Editing a minibinder against 2-hydroxy-3-keto-5-methylthiopentenyl-1-phosphate phosphatase

The target is 2-hydroxy-3-keto-5-methylthiopentenyl-1-phosphate phosphatase from a Chlorobiota bacterium.

Target sequence: MQDEHLKVHVFCDFDGTITKKDSGDEFFKQFSVFEPYHSQLMDGLFTVTSYYNEVVHKLKHNINQQAIVDFADACETDMYFPQFASLINSYGWHLHIVSDGFRTYIDPILQRILPNNSINVFSNNIISPLSRLNLSQNWKAHYPFADEACTCFCASCKRNIVLSSVHPDALIIYIGDGLSDTCPVTFADMVFAKGKLAAFCNKNGIVHHSWHTFFDIITVLKKRKPVKRDIAKKNRQKAFEQE

Starting binder: MKIDGKKPIIVDYKGKKIAAEAEPIYEPGYQYSDYISVQIEDQSFYFLREGDELYLLDGFTTNPELVEAIMAVLER

The predicted pose of the binder on its target:
């Protein structure tokens, strides 16, 4: 058992990492007006929060909880993620999910794949005002982890979540697949990257482990434990001093 | 009504008084806002209090009258 300073914290993206598709995209395709707003986001015409404000605002007024459960039941997930979560727990390490998506669909998916586990989730919420529960009134996005000073392209500031969630001397593992993960990987002692994140890491000389499923991550962690990286520690110290 | 621990409440729904329990949501990362869980019968409802406004959190209910009755108690 490690001292609190040496505890290992695992930060794991959700969409495209735990789920096989971007479950946020699939959610808004099913329950909202997805295009042209998604294409406009990709073209740089929206910030992430302004995009989400549009698609949440346009959610169908007759959505019910059963429809959300059915959506979550249909979402395909990495079949090894439950074994991965069990491994992290068996090591006494801390597992956190960091997502720009919404607890609205994340929580039912997690309930299906990890029904007996409690896991820290840092993500956004969809909220409704009192008088609008059964009316065709617009829903509102809530961003509890947004940071006005953050220059990363995200609605939940994954950088600040990572930096504020652990002791400065903790060991950090980061697992992701997308460009929203590019800020936080610079603070990690061990990085698992696929997709666009892996391409970014290769282009920028960021040491990482490639992976396809959580089985690959399990295999690496059974052979190698994270060790403190001087550059990650230096990056965290610089970030703390500037904030 | 301030919820700073487990608090029994009585919800007046369609002329019936129903016992429920309100408590803060204790999950890490919830800061600067008043996040409330209400357990009533076999159902759970989650709320955000932001200033004078009260919002249903991440829920799409088919019984808005019950949720409004809960909110009325929380607003006291």
């Amino acid at each position: 058992m490690q001292d609190e300073h040496l505890k290992v914290h695992v930060f794991c993206d959700f969409d495209g990492t735990i789920t096989k598709k971007d479950s946020g995209d699939e959610f808004f395709k099913q329950f909202s007006v997805f295009e042209p707003y998604h294409s406009q986001l990709m073209d740089g015409l929206f910030t992430v929060t302004s995009y989400y404000n549009e698609v949440v605002h346009k959610l169908k007024h007759n959505i019910n909880q059963q429809a959300i459960v059915d959506f979550a039941d249909a979402c395909e997930t990495d079949m090894y993620f439950p074994q991965f979560a069990s491994l992290i727990n068996s090591y006494g390490w801390h597992l956190h999910i960091v997502s720009d998506g919404f607890r609205t669909y994340i929580d039912p998916i997690l309930q299906r794949i990890l029904p007996n586990n409690s896991i820290n989730v840092f993500s956004n919420n969809i909220i409704s005002p009192l008088s609008r529960l059964n009316l065709s009134q617009n829903w509102k996005a809530h961003y509890p982890f947004a940071d006005e000073a953050c220059t990363c392209f995200c609605a939940s500031c994954k950088r600040n979540i990572v930096l504020s969630s652990v002791h400065p001397d903790a060991l950090i593992i980061y697992i992701g697949d997308g460009l929203s993960d590019t800020c936080p990987v610079t603070f990690a002692d061990m990085v698992f990257a696929k997709g666009k994140l892996a391409a970014f890491c290769n282009k920028n000389g960021i040491v990482h482990h490639s992976w396809h499923t959580f089985f690959d991550i399990i295999t690496v962690l059974k052979k190698r434990k994270p060790v403190k990286r001087d550059i990650a520690k230096k990056n965290r110290q610089k970030a703390f001093e500037q904030e | 009504m301030k919820i700073d621990g487990k608090k029994p409440i009585i919800v007046d729904y369609k002329g019936k008084k129903i016992a429920a329990e309100a408590e803060p949501i204790y999950e890490p990362g919830y800061q600067y806002s008043d996040y409330i869980s209400v357990q009533i019968e076999d159902q759970s409802f989650y709320f955000l209090r932001e200033g004078d406004e009260l919002y249903l959190l991440d829920g799409f209910t088919t019984n808005p009258e019950l949720v409004e009755a809960i909110m009325a108690v929380l607003e006291r």

All structures and binding effects here come from computation, not from measurement.

The first mutant is G59E, at a binder loop glycine that grazes target Q65 and S128. Predicted affinity is about the same, so the starting design remains the running best. The glutamate only brushes those residues and target W139, apparently finding no partner for its charge.

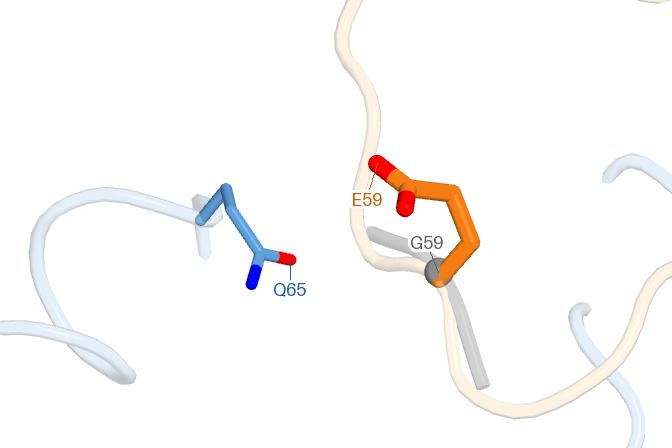
G59E beside target Q65, with the old residue in gray, the new one in orange and the target in blue. Here and below, any dashes link polar atoms that lie close in one sampled model; the text counts only contacts that most of the models share.

L57D changes a leucine in the binder's fifth strand that rests against target N125. This mutant is predicted to bind far more weakly. It has no reliable placement on the target, plausibly because burying a carboxylate where a hydrocarbon sat is costly.

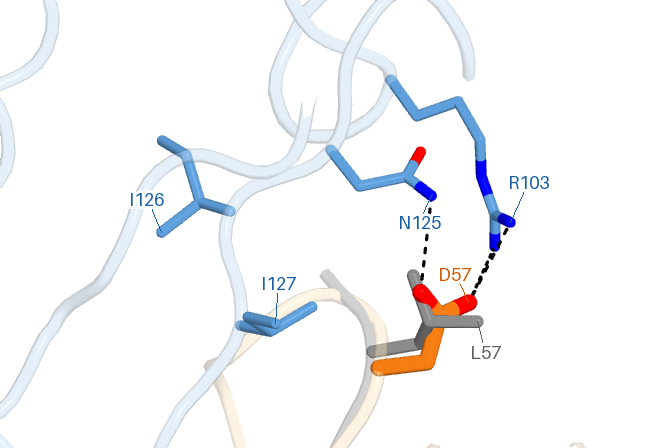
L57D with target R103, N125, I126 and I127.

Next come Y55E and D58I. Binder Y55, in the same strand, lies along target I127, S128 and P129, while loop residue D58 touches target R103 and hydrogen bonds to T104, N125 and I126. Predicted affinity is much lower. No dependable complex emerges. Losing either the aromatic surface or the polar side chain could be responsible.

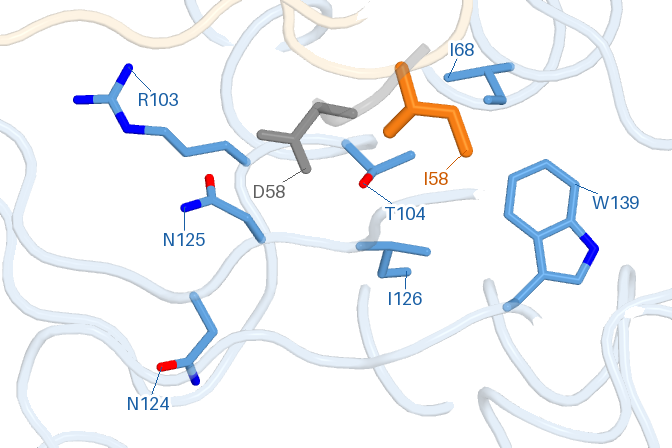
D58I amid target R103, T104, N125 and I126.

L48E, L56I and L57I alter three strand leucines. Binder L48 contacts target H142, L56 touches target L133 and pairs its backbone with S128, and L57 meets target N125. The combination is expected to reduce affinity. The binding geometry becomes uncertain, perhaps from the new charge or from isoleucines branching close to the backbone.

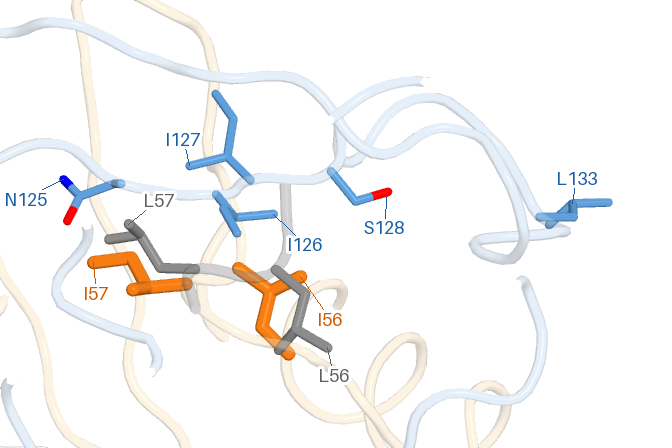
L56I and L57I alongside target N125 through S128 and L133.

L57H returns to the binder leucine against target N125. The modelled interface deteriorates sharply, with no trustworthy bound arrangement. Taken with aspartate, histidine suggests that this site suits polar side chains poorly, though shape may matter too.

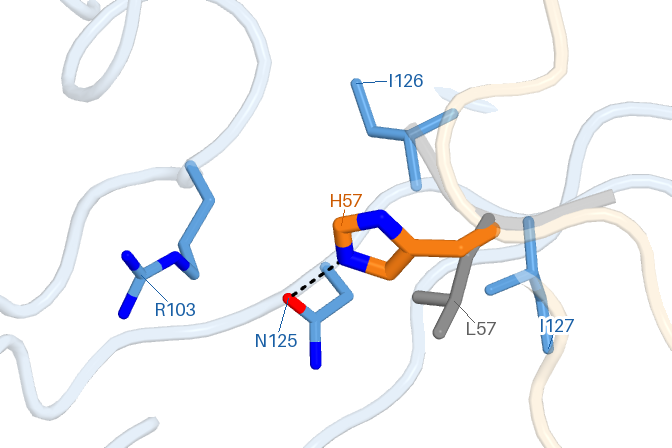
L57H with target R103, N125, I126 and I127.

Another mutant combines P28R, L54I and F60W. Binder loop residue P28 skims target F122, and strand residue L54 skims target P129 and L130. Binder F60 reaches from a loop into a pocket of target I63, N64, I68, T104, I126 and W139. Predicted affinity is essentially unchanged, and the edits are dropped. The arginine leans on target F122, and the tryptophan occupies much the same pocket but loses the I126 contact and a backbone hydrogen bond to Q65. The pocket seems to tolerate a larger ring.

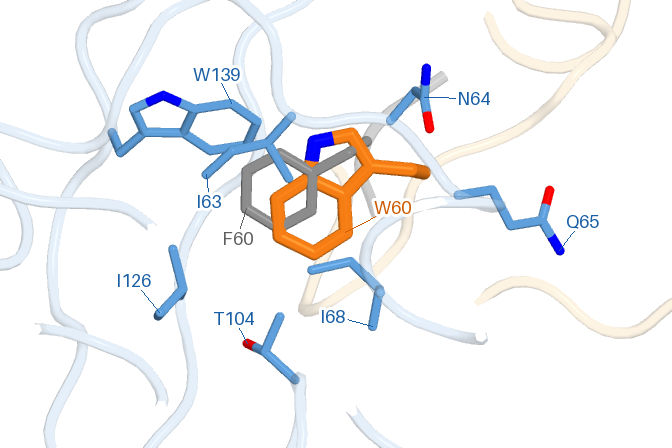
F60W among target I63, N64, Q65, I68, T104, I126 and W139.

D58N removes the charge from the binder residue that touches target R103 and hydrogen bonds to T104, N125 and I126. It is expected to enhance affinity, and this mutant becomes the running best. Asparagine keeps all those contacts, while binder Y30 gains a hydrogen bond to target R103, and binder L48 and F60 reach target I127 and L59, respectively. A neutral amide probably pays less for leaving water than a carboxylate does, even near an arginine.

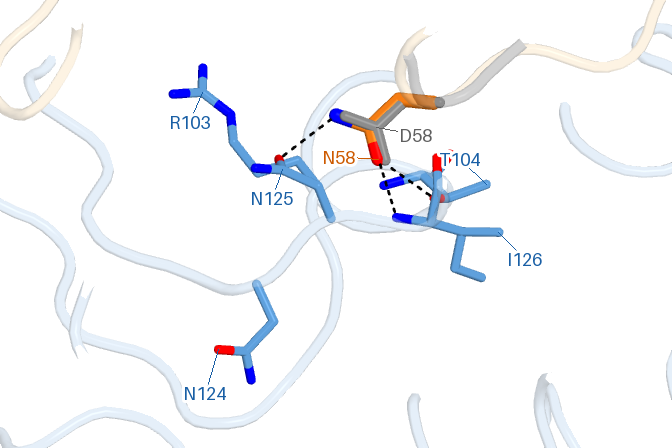
D58N with target R103, T104, N124, N125 and I126.

E27A, Y30N and F60Y all fall in binder loops. E27 forms a salt bridge with target R103, Y30 hydrogen bonds to that same arginine, and F60 fills its pocket. Predicted affinity is far lower. The binder cannot be placed with any certainty. Removing both partners of R103 is one plausible cause, and putting a hydroxyl into a largely nonpolar pocket is another.

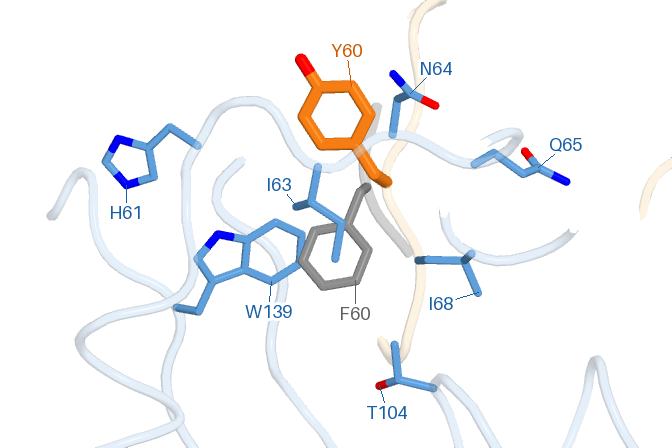
F60Y among target I63, N64, I68, T104 and W139.

E27D, S33Y and T62D are also loop edits. Binder E27 pairs with target R103, S33 has no lasting contact, and T62 touches target N64. The mutant is predicted to bind more tightly, and all three edits join the running best. Both aspartates keep their predecessors' contacts, the new tyrosine lies against target H142 and P144, and binder Y32 meets target F145. The added aromatic packing is the likeliest explanation, although no edit is tested alone.

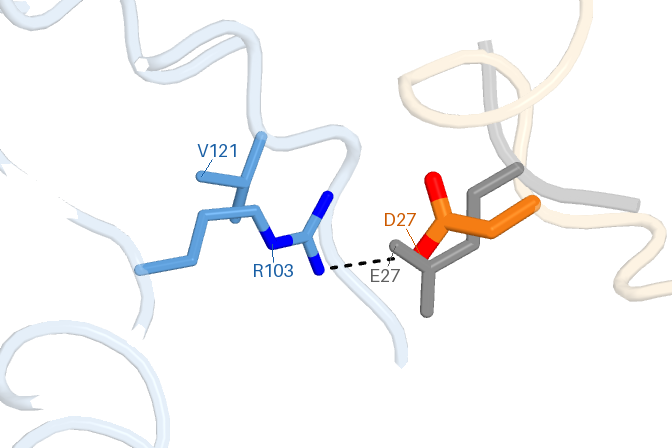
E27D near target R103 and V121.

E50I and E75L replace two binder glutamates. E50, in the fourth strand, grazes target H142, and E75, in the helix, has no persistent contact. Predicted affinity is higher, so both are carried forward. Neither new side chain steadily touches the target, and the only added contact is binder E68 against target L130, so the contacts do little to explain the gain.

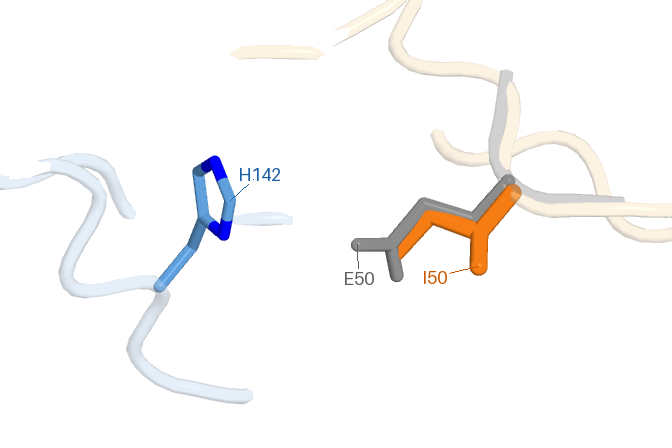
E50I with target H142.

G29L adds a side chain to a binder loop glycine lying lightly against target R103, V121, F122 and F145. The modelled interface deteriorates greatly. Leucine does contact target F122 and F145, but binder D27 loses its salt bridge to target R103, and binder P28 leaves target N120 and F122. The extra bulk seems to displace the loop, costing more than the new packing returns.

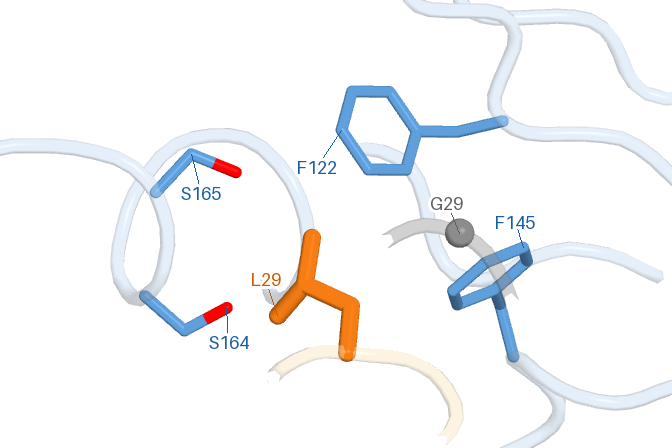
G29L near target F122, F145, S164 and S165, with the old binder overlaid on the new pose.

L56P edits the binder strand residue whose backbone hydrogen bonds to that of target S128. It is expected to reduce affinity severely, and no credible bound structure results. Proline lacks a backbone NH and fits strands poorly, so it probably breaks this pairing.

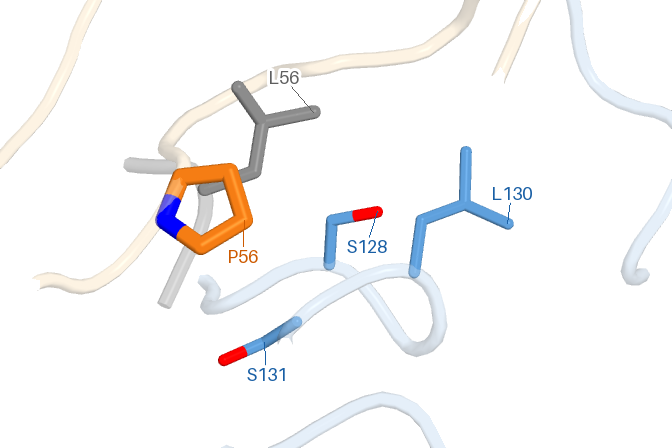
L56P beside target S128, L130 and S131.

N58Y puts a ring in place of the binder asparagine bonded to target T104, N125 and I126. This mutant is predicted to bind much more weakly. Tyrosine finds a hydrogen bond to target D107 but gives up N125, and the bonds from binder Y35 to target H142 and from binder F60 to target Q65 also go. The site appears to need a compact polar group.

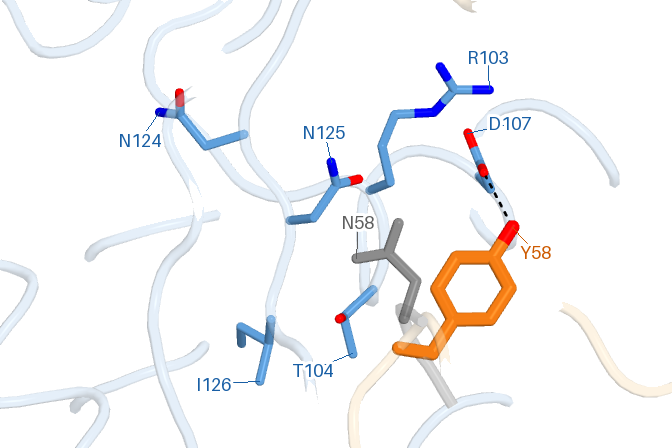
N58Y with target R103, T104, D107, N125 and I126.

L57V comes with two helix edits, E68A and M71I. Binder L57 touches target N125, M71 touches target L130, and E68 contacts target L130 and R132, hydrogen bonding to the latter's backbone. Predicted affinity is lower. Valine meets target N125 and I127, isoleucine keeps L130, and alanine sits against S131 and R132 without the hydrogen bond. These contacts do not single out a cause.

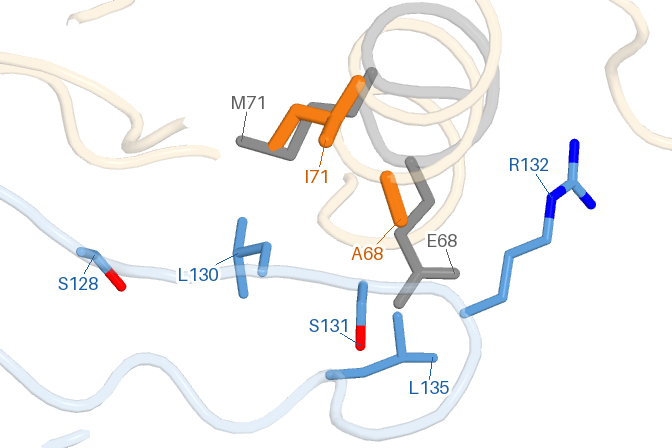
E68A and M71I facing target L130, S131, R132 and L135.

L54F and D62N change two marginal binder contacts, strand residue L54 near target S128 and P129, and loop residue D62 near target N64. The pair is expected to reduce affinity. Phenylalanine still only skims the target, while asparagine settles against N64. Binder Y35 loses its hydrogen bond to target H142, which may contribute, but neither edit can be blamed separately.

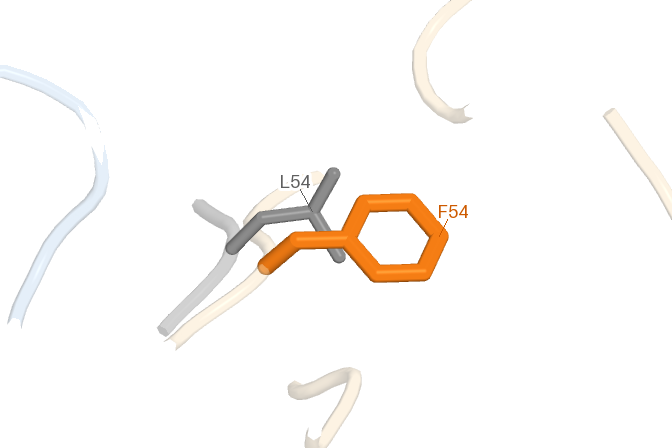
L54F, with no target residue close enough to draw.

E68A now appears alone, removing the binder helix glutamate that contacts target L130 and R132. Predicted affinity holds about level, and the running best is retained. Alanine again touches target S131 and R132. The glutamate's hydrogen bond thus looks dispensable, and the earlier triple mutant's loss probably involves L57V, M71I or both.

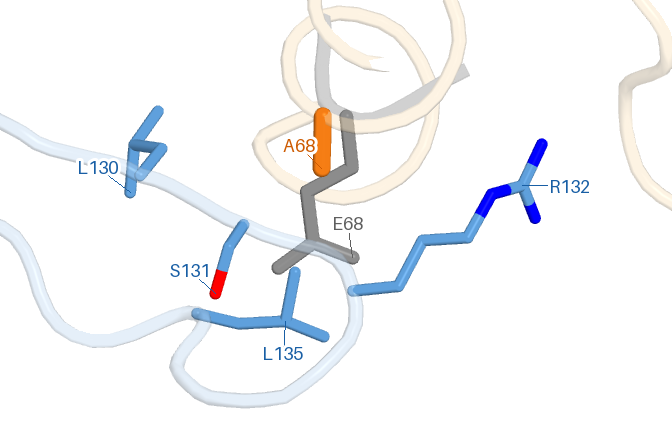
E68A with target L130, S131, R132 and L135.

D27L, Y33R and N58D change three binder loop residues. D27 pairs with target R103, Y33 covers target H142 and P144, and N58 bonds to target T104, N125 and I126. The mutant is predicted to bind far more weakly. The binder shifts, leucine moves onto target F145, and target R103 loses both its salt bridge and its bond to binder Y30. The new arginine merely brushes target H142, while aspartate keeps the contacts at position 58. All three edits may contribute, and aspartate has already fared worse than asparagine in isolation.

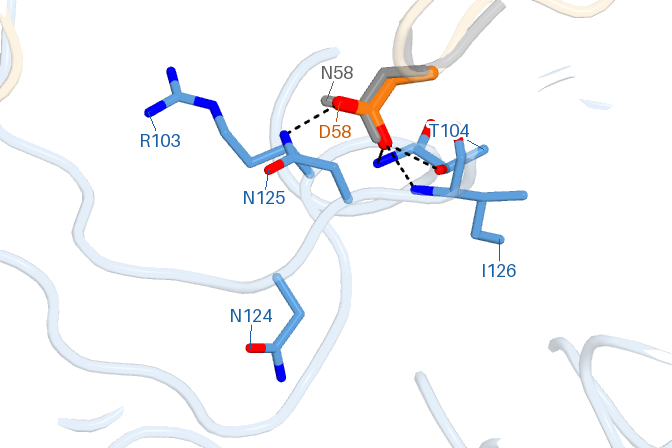
N58D with target R103, T104, N124, N125 and I126.

The best design overall carries E27D, S33Y, E50I, D58N, T62D and E75L. Its predicted affinity is far higher than that of the start, and its interface is modelled with confidence.

Final binder: MKIDGKKPIIVDYKGKKIAAEAEPIYDPGYQYYDYISVQIEDQSFYFLRIGDELYLLNGFTDNPELVEAIMAVLLR

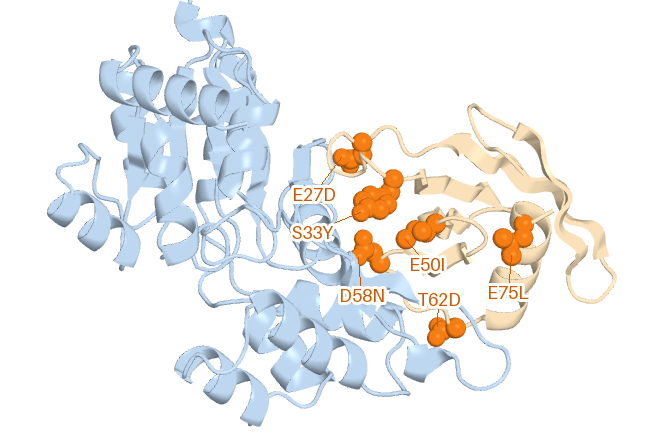
The final complex, with the target in pale blue, the binder in pale orange and the side chains that differ from the start as orange spheres.

For this target, the predictions favor a binder whose residues 55 to 58 run along target N125 to P129, with backbone hydrogen bonds from positions 56 and 58. Position 58 does best with a compact, neutral hydrogen bonder: asparagine is ahead of aspartate and far ahead of tyrosine. Position 57 favors leucine, and the best design keeps tyrosine at 55. Binder position 60 supplies an aromatic ring to the pocket around target I68 and W139, with phenylalanine retained and tryptophan apparently tolerated.

Nearby, the favored designs hold target R103 with an acidic residue at binder position 27 and tyrosine at 30, and cover target H142, P144 and F145 with binder tyrosines 32, 33 and 35. The binder helix adds nonpolar contact with target L130, though its position 68 accepts alanine. The predictions argue against proline at binder position 56, aspartate or histidine at 57, and bulky side chains at 29 or 58, where new contacts come at the expense of existing polar ones.